Designing an antibody Fv against ApaG

The target is the protein ApaG from the bacterium Shewanella pealeana. The site is a patch of beta strands and neighbouring loops.

Target sequence: MNQLAASVSVDVQTAYIETQSSPDEDKYLFSYTITISNLSNEAITLKSRHWCITDADGRKSEVHGTGVVGETPTIKPNSSYEYTSGTVLETPLGVMEGSYTMVDSDGNEFEAPISAFRLSIPGLLH

Starting Fv: VH: QVQLVQSGAEVKKPGASVKVSCKASGYLLYLSRIHWVRQAPGQGLEWMGYINFHNGNTKYHQNFKDRVTMTRDTSISTAYMELSRLRSDDTAVYYCARTFYIEDQVIPGAYWGQGTTVTVSS VL: DIVMSQSPSSLSASVGDRVTITCKSSQSLEYSGSGDYYLAWYQQKPGKSPKLLIYWASRRASGVPDRFSGSGSGTDFTLTISSLQPEDFATYYCQQQDGYITFGQGTKLEIK

Predicted complex (target, then binder):
């Protein structure tokens, strides 16, 4: 296991955006706010992200791309970077997981995993 | 259908403040950044900063950070830009523009307000 | 700040001409070697707001005629209008986005 990856904490808060969703059309908008914390003693730079998105019917989609929200942030030691994005699911429940590709201060790449998190309308028990 | 509608023209004296509004409509507003861009007469476009609509966090260009304040009111889908201590060289058209993000991917600013002319004269 | 330099600052051309406008950035706009570039081109007509033409260096925005194309990589980008039309009289701006937004100074296109 890369020790630097273990020093990257990824915290996710989600919300269902009812006013921008259309359940009659099977469109459920969720936001996610991610806080990436660098608990190491060296700077790290986010280069790219990978998402795997699974809906309640088991349909999967994958997303790859440069940066996050138009940025490739450098996160100083003991600092954090926060951003918000979202996704539209065809079901009222789904799961997102993935990873960031990071670069350390020496220019070496490593993966920071994003633990699976749930996207759900209010009131679902599972 | 996204539309950005700005408040009307303003005439101000040096030293005053101006607050321009931008009412945004359409889907995905919650995931939007509202940018402010100005254009002095005969000049190019100058980015001033943005506000994240959902949480109110801002990023200001260095040239404006001491004089600009960007806010929003989510209940009426409106963003605001206030520029204080106005000078004659702040005379410009002020635009709001929208970018938004899906799955961390930027969706370019295809939607602009009509512009608000601010004239600063003594 | 990343500086965006456009060339030329102005030009005159006739209907039907092929026109190119260049934009150079002070730093590479390539992210993580993926080939992605957060570089856009806008058209602005007098008294109007800017209109997005091209994003990610080469993708046309919805509703933009196919005579508009973008290309380039690294620090050097071009906007091409393959057959100039009377309605293309405007000023054109390139724009980068790397946390901040920076515009080129603009290129004024006059039609003879």
């Amino acid at each position: 296991m890369n020790q630097l990856a273990a020093s990257v904490s990824v915290d996710v808060q989600t919300a269902y955006i009812e006013t921008q969703s259309s359940p009659d059309e099977d469109k459920y908008l969720f936001s996610y706010t991610i806080t990436i914390s660098n608990l190491s003693n060296e700077a790290i730079t986010l280069k790219s992200r990978h998402w795997c998105i699974t809906d309640a019917d088991g349909r999967k989609s994958e997303v790859h791309g440069t940066g996050v929200v138009g940025e490739t942030p450098t996160i100083k030691p003991n600092s954090s970077y926060e951003y918000t994005s979202g996704t539209v699911l065809e079901t009222p429940l789904g799961v997102m997981e993935g990873s960031y590709t990071m670069v350390d201060s020496d220019g070496n790449e490593f993966e920071a995993p994003i633990s699976a998190f749930r996207l759900s309308i209010p009131g679902l028990l599972h | 259908q996204v539309q950005l509608v700005q408040s009307g023209a303003e005439v101000k004296k040096p030293g005053a403040s101006v607050k321009v509004s931008c009412k945004a409509s359409g889907y995905l507003l919650y995931l939007s950044r509202i940018h402010w861009v100005r254009q002095a007469p005969g000049q190019g476009l100058e980015w001033m900063g943005y506000i994240n609509f959902h949480n109110g966090n801002t990023k200001y260009h260095q040239n404006f950070k001491d004089r600009v304040t960007m806010t929003r009111d989510t209940s009426i889908s409106t963003a605001y830009m206030e520029l204080s201590r106005l000078r004659s060289d702040d005379t410009a058209v002020y635009y709001c523009a929208r970018t938004f993000y899906i799955e961390d991917q930027v969706i370019p600013g295809a939607y602009w307000g009509q512009g608000t002319t601010v004239t600063v004269s003594s | 700040d990343i500086v965006m330099s456009q060339s030329p600052s102005s030009l005159s051309a006739s209907v039907g001409d092929r026109v190119t406008i260049t934009c150079k950035s002070s730093q590479s706009l390539e992210y993580s070697g993926s080939g992605d570039y957060y570089l856009a081109w806008y058209q602005q007509k007098p008294g109007k707001s800017p209109k997005l033409l091209i994003y990610w260096a080469s993708r046309r925005a919805s509703g933009v005629p196919d005579r508009f194309s973008g290309s380039g990589s690294g620090t050097d980008f071009t906007l091409t209008i393959s057959s100039l039309q009377p309605e293309d009289f405007a000023t054109y701006y390139c724009q980068q986005q790397d946390g901040y937004i920076t515009f080129g100074q603009g290129t004024k296109l006059e039609i003879k």

Binder residues carry H: for the heavy chain or L: for the light chain, and target residues have no prefix. Numbering is sequential along each chain. All structures and effects here are computed, and none has been checked by experiment.

At the start, H:Glu103 of CDR-H3 lies along the strand from Ser85 to Thr87, while H:Asp104 hydrogen bonds to Tyr32, Trp51, Tyr83 and Ser85. H:Arg33 and H:Lys59 form salt bridges with Glu71, and CDR-L1 gathers around Thr66. Each design modifies the template, the best sequence so far.

The first design combines H:E103D with L:Y31E and is predicted to boost binding. The shorter acid gives up contact with Ile53 and Ser85 but keeps its hydrogen bonds to Arg49, Gly86 and Thr87, so aspartate seems long enough here. L:Glu31 only grazes Thr66, where the tyrosine rested, and L:Gly99 gains a backbone bond to Gly70. Neither mutation can be credited alone, and both enter the template.

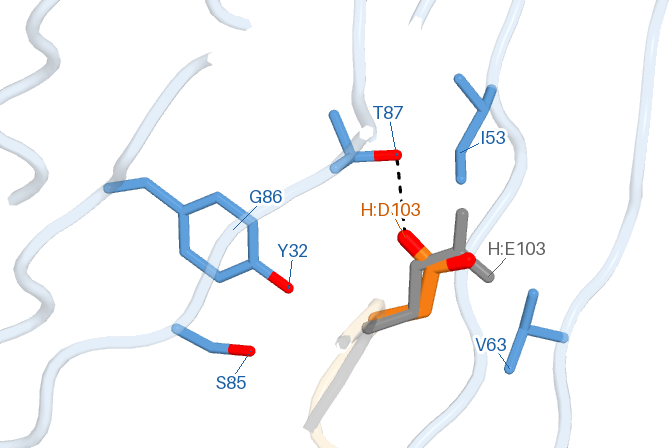
H:E103D near Val63, Gly86 and Thr87, with the old side chain gray, the new one orange and target residues blue. Throughout, dashed lines are the polar contacts of just the one model drawn; only those that persist from model to model count as bonds in the text.

Together, H:L28S, H:H54S, H:Y101F and L:R59T are predicted to boost binding. Without the hydroxyl, H:Phe101 leaves Thr84, stays against Val69 and Ser85, and gains a backbone bond to Gly86, which may seat the loop better along the strand. H:Ser28 keeps the backbone bond to Gln20 but loses Leu29, H:Ser54 scarcely reaches Thr84, and L:59 makes no lasting contact in either form. This design becomes the template.

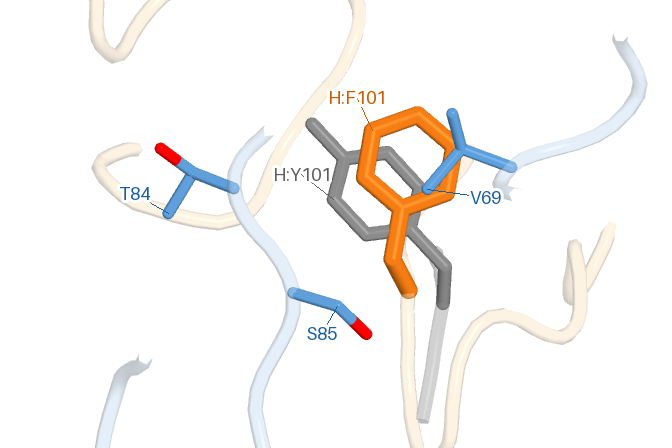
H:Y101F beside Val69, Thr84 and Ser85.

With H:T99E, H:Q105D and H:V106T, predicted binding is essentially unchanged. H:Asp105 turns a faint contact with Arg49 into a salt bridge, H:Thr106 meets Val69 as valine did, and H:99 stays off the target. Loss of the H:Lys59 salt bridge and the backbone bonds of H:Ser28 and H:Phe101 may offset the new charge pair. The template stands.

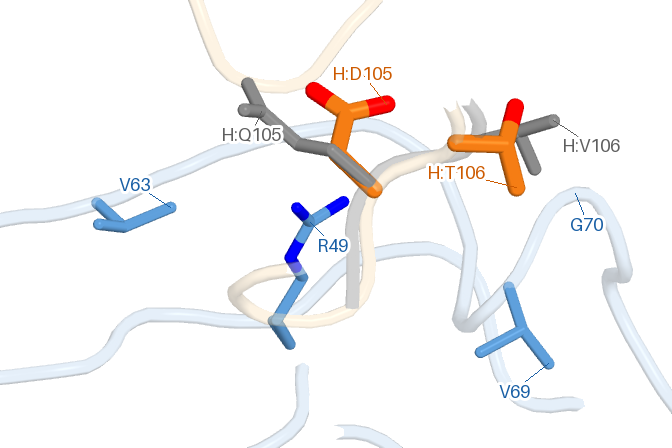
H:V106T and H:Q105D with Arg49, Val63, Val69 and Gly70.

The pair L:S32T and L:G33S leaves predicted binding about level. These larger CDR-L1 residues make closer contact, L:Thr32 with Gly65 and Thr66 and L:Ser33 with His64. Meanwhile H:Tyr30 leaves Thr84 and H:Leu31 leaves Ser85, so one loop may gain what another loses. Neither mutation is kept.

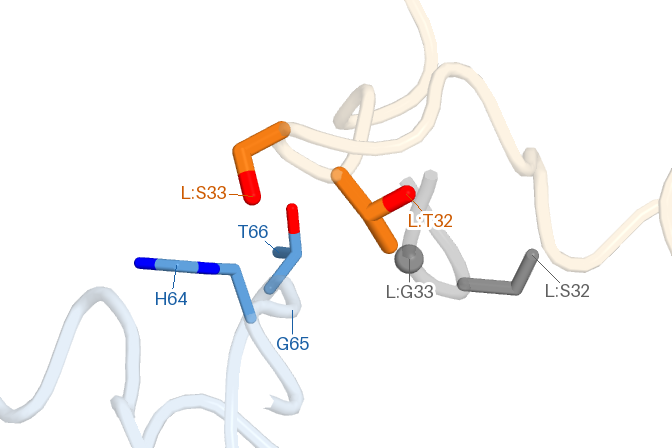
L:S32T and L:G33S near His64, Gly65 and Thr66, with the old binder laid onto the new pose.

A design carrying H:S28L, H:Y30S, L:E30F and L:G33A is predicted to bind much as the template does. L:Phe30 spreads beyond Thr66 to Gly70, Glu71 and Thr72, and H:Leu28 trades a backbone bond for packing against Gln20 and Leu29. However, H:Ser30 loses the ring's packing against Ser31 and Thr84, perhaps cancelling the gains, and L:Ala33 remains marginal. The template is retained.

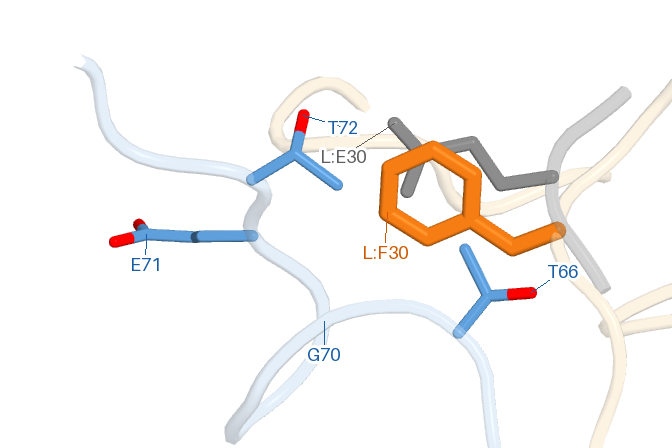
L:E30F beside Thr66, Gly70, Glu71 and Thr72.

H:D104H with H:Q105W is predicted to diminish binding greatly. The complex cannot be modelled reliably, so only the old contacts are informative. H:Gln105 merely brushes Arg49 and Val63, whereas H:Asp104 sits among Tyr32, Trp51 and Tyr83, whose hydrogen bond donors suit a carboxylate. Histidine probably fits that pocket poorly, though the bulky tryptophan may also contribute. Both are discarded.

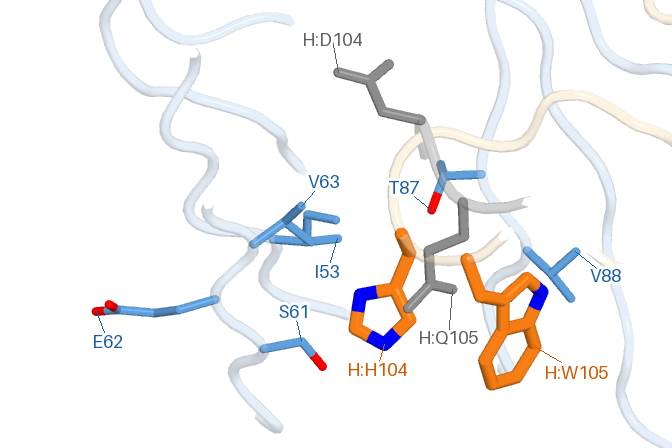
H:D104H and H:Q105W with Ile53, Val63, Thr87 and Val88, the old binder overlaid on the new pose.

Predicted binding diminishes with H:L29N, H:Q105D, L:E31Y and L:G99L. H:Asp105 again pairs with Arg49, L:Tyr31 extends from Thr66 to Arg49, His64 and Gly65, and H:Asn29 just reaches Gln20. But L:Leu99 replaces the backbone bond to Gly70 with simple packing, and Glu71 loses H:Arg33 and H:Tyr50. These polar losses may outweigh the added contact, and the template stays.

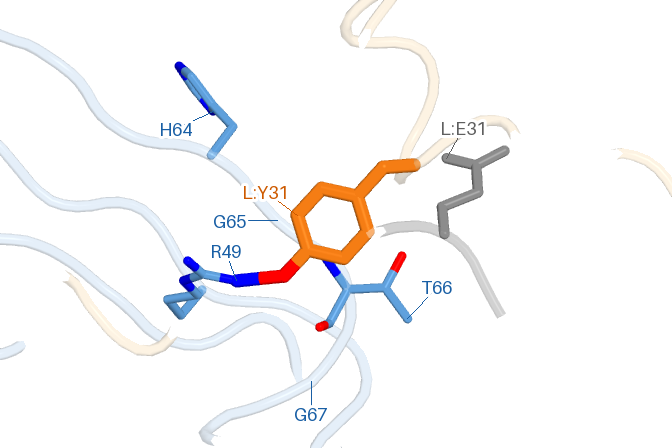
L:E31Y among Arg49, His64, Gly65 and Thr66.

The combination of H:Y30L, H:D103H, L:E31M and L:S32E is predicted to diminish binding. H:His103 keeps the aspartate's hydrogen bonds and adds packing against Ile53 and Thr87, so its own contacts do not explain the decline. L:Met31 lets go of Thr66 as L:Glu32 bonds to it, and H:Leu30 loses Ser31. Glu71 again parts from H:Arg33 and H:Tyr50, and its new bond to H:Asn52 may be a poor substitute. Nothing is carried forward.

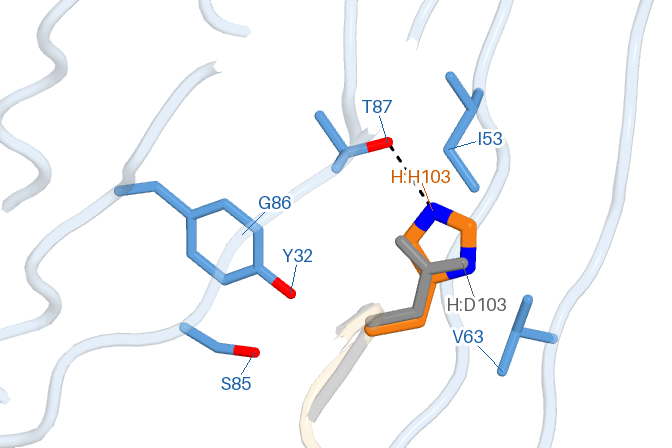
H:D103H near Ile53, Val63, Gly86 and Thr87.

Introducing H:L31M, H:S54H and L:A61E diminishes predicted binding. H:Met31 adds contact with Thr84, and H:His54 bonds to Thr84 while lying against Tyr83; L:61 stays clear of the target. The cost may lie elsewhere, since the H:Lys59 salt bridge and the bond from H:Ser28 to Gln20 disappear. The template is unchanged.

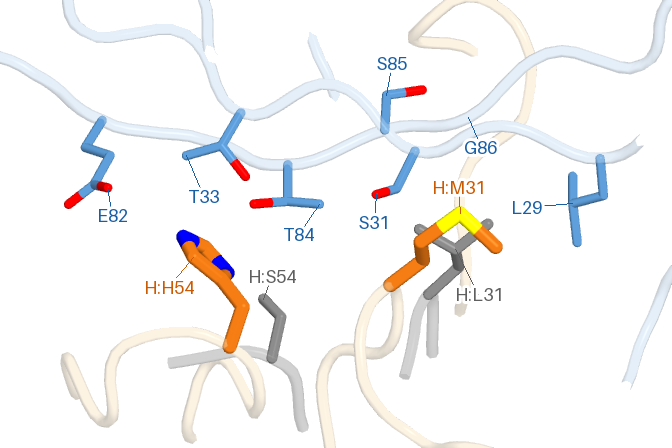
H:L31M and H:S54H with Leu29, Ser31, Glu82, Thr84 and Ser85.

In the light chain, L:E30L, L:Y38W and L:D98Q are predicted to diminish binding. L:Leu30 meets Thr66 more loosely than glutamate did, L:Trp38 loses a faint contact with Gly70, and L:Gln98 remains peripheral. Removing the acids thus brings no new packing at these positions, and H:Lys59 again loses Glu71. The design is set aside.

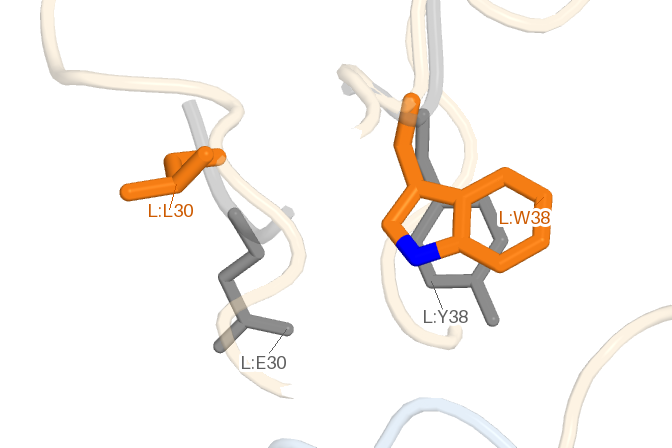
L:E30L and L:Y38W, with the old binder laid onto the new pose and no target residue close enough to draw.

For H:L31M, L:E31V and L:S32T, the prediction is diminished binding. Methionine touches the same residues as leucine, and L:Thr32 moves to Lys47. L:Val31 rests against Thr66 without the earlier backbone bond, and L:Gly99 loses its bond to Gly70. Weaker anchoring of the light chain is a plausible cause, and the template holds.

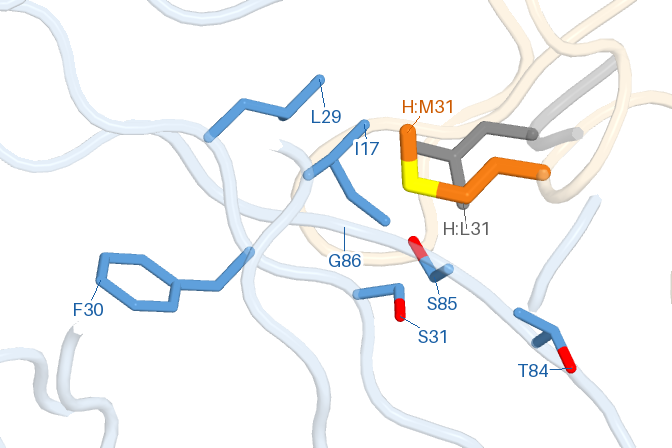
H:L31M near Leu29, Ser31 and Ser85.

The set H:S54N, H:F101K, H:D103E and L:G33T is predicted to diminish binding sharply. The pose shifts, and H:Lys101 keeps Val69 but loses Ser85 and the backbone bond to Gly86. H:Glu103 recovers its starting contacts, while H:Asn54 and L:Thr33 make no stable ones. A flexible, charged side chain may be a poor replacement for the ring beside Val69, although this design does not isolate it. All are dropped.

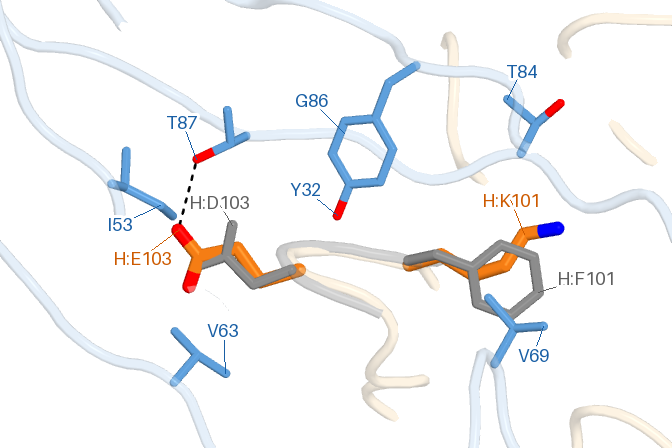
H:D103E and H:F101K with Ile53, Val63, Val69, Gly86 and Thr87.

Combining H:L31I, H:Q105D and L:E30P is predicted to boost binding. The beta-branched H:Ile31 adds Thr84 to leucine's contacts, and H:Asp105 pairs with Arg49. L:Pro30 stays against Thr66 and may stiffen its loop, as L:Glu31 gains a bond between its backbone and that of Thr66. Unlike the earlier H:Q105D designs, this one preserves the salt bridges to Glu71, which may let the new charge pair pay off. It becomes the template.

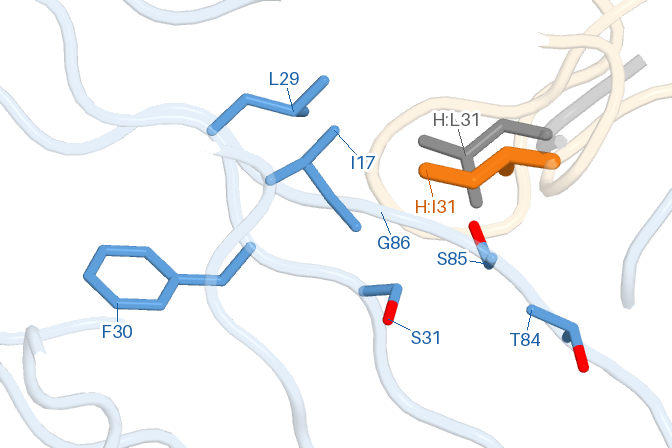
H:L31I beside Leu29, Ser31, Thr84 and Ser85.

With H:D105E and L:G33Y, binding is predicted to diminish. The longer acid still pairs with Arg49, but L:Tyr33 loses even glycine's light contacts. Nearby, L:Pro30 leaves Thr66 and L:Glu31 loses its new backbone bond, suggesting that the large ring disturbs the loop. The H:Lys59 salt bridge also goes, and the template is kept.

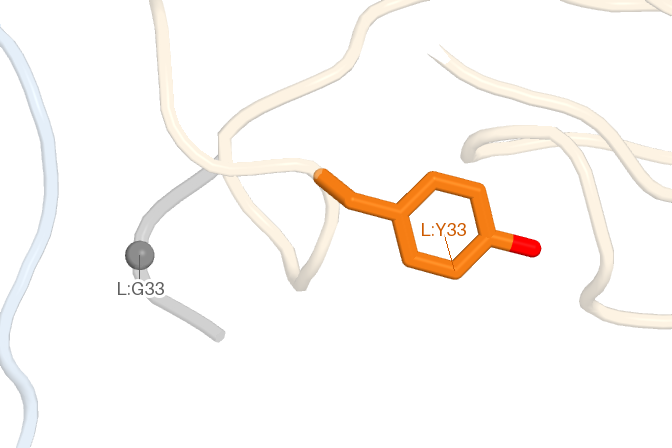
L:G33Y, with the old binder overlaid on the new pose and no target residue near enough to draw.

H:V106I, L:S32T and L:S34N together diminish predicted binding. H:Ile106 reaches Gly70 as well as Val69, while the new light chain residues only skim the surface around His64. H:Arg33 loses its salt bridge to Glu71 and H:Ile102 leaves Gly86, possibly because the extra bulk nudges CDR-H3. These mutations are not adopted.

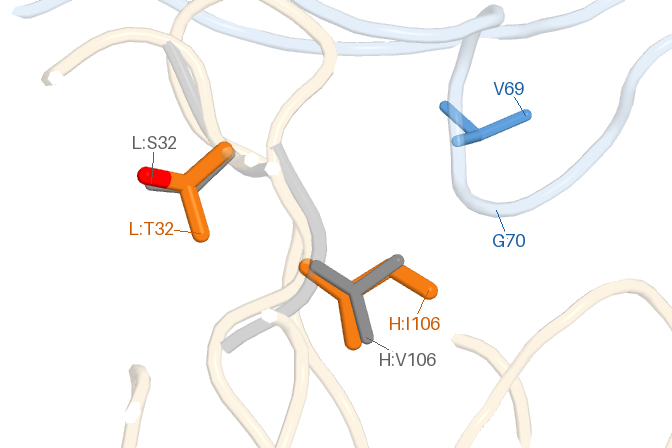
H:V106I and L:S32T with Val69 and Gly70.

The best design overall therefore carries H:L28S, H:L31I, H:H54S, H:Y101F, H:E103D, H:Q105D, L:E30P, L:Y31E and L:R59T. It is predicted to bind far better than the start, and its interface is modelled with confidence.

Final Fv: VH: QVQLVQSGAEVKKPGASVKVSCKASGYSLYISRIHWVRQAPGQGLEWMGYINFSNGNTKYHQNFKDRVTMTRDTSISTAYMELSRLRSDDTAVYYCARTFFIDDDVIPGAYWGQGTTVTVSS VL: DIVMSQSPSSLSASVGDRVTITCKSSQSLPESGSGDYYLAWYQQKPGKSPKLLIYWASTRASGVPDRFSGSGSGTDFTLTISSLQPEDFATYYCQQQDGYITFGQGTKLEIK

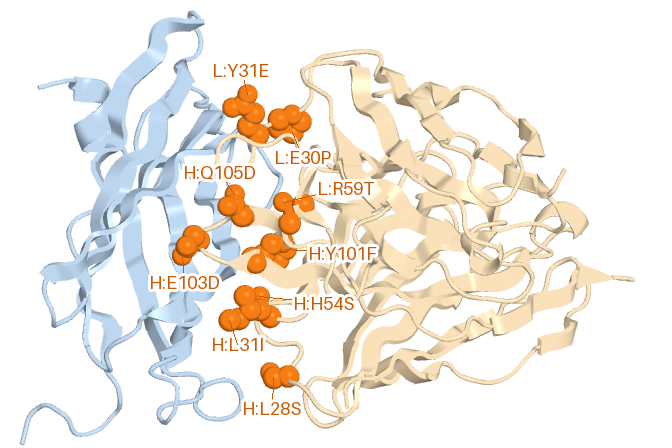
The whole final complex, with the target pale blue, the binder pale orange and side chains that differ from the start as orange spheres.

Against this target, the predictions favor an interface centred on CDR-H3. They favor phenylalanine at H:101 against Val69, a short acid at H:103 beside Thr87, and backbone bonds from both to Gly86. Aspartate suits H:104 in the pocket of Tyr32, Trp51 and Tyr83, and H:105 opposite Arg49. Around this core they favor isoleucine at H:31, small polar residues at H:28 and H:54, and L:Pro30 and L:Glu31 at Thr66. H:Arg33, H:Tyr50 and H:Lys59 hold Glu71, with L:Gly99 bonded to neighbouring Gly70.

The predictions disfavor bulky replacements at H:104 and H:105, lysine at H:101, methionine at H:31 and tyrosine at L:33, although every preference here comes from mutations made in groups. They also argue against adding packing at the expense of the Glu71 salt bridges or the backbone hydrogen bonds to Thr66, Gly70 and Gly86.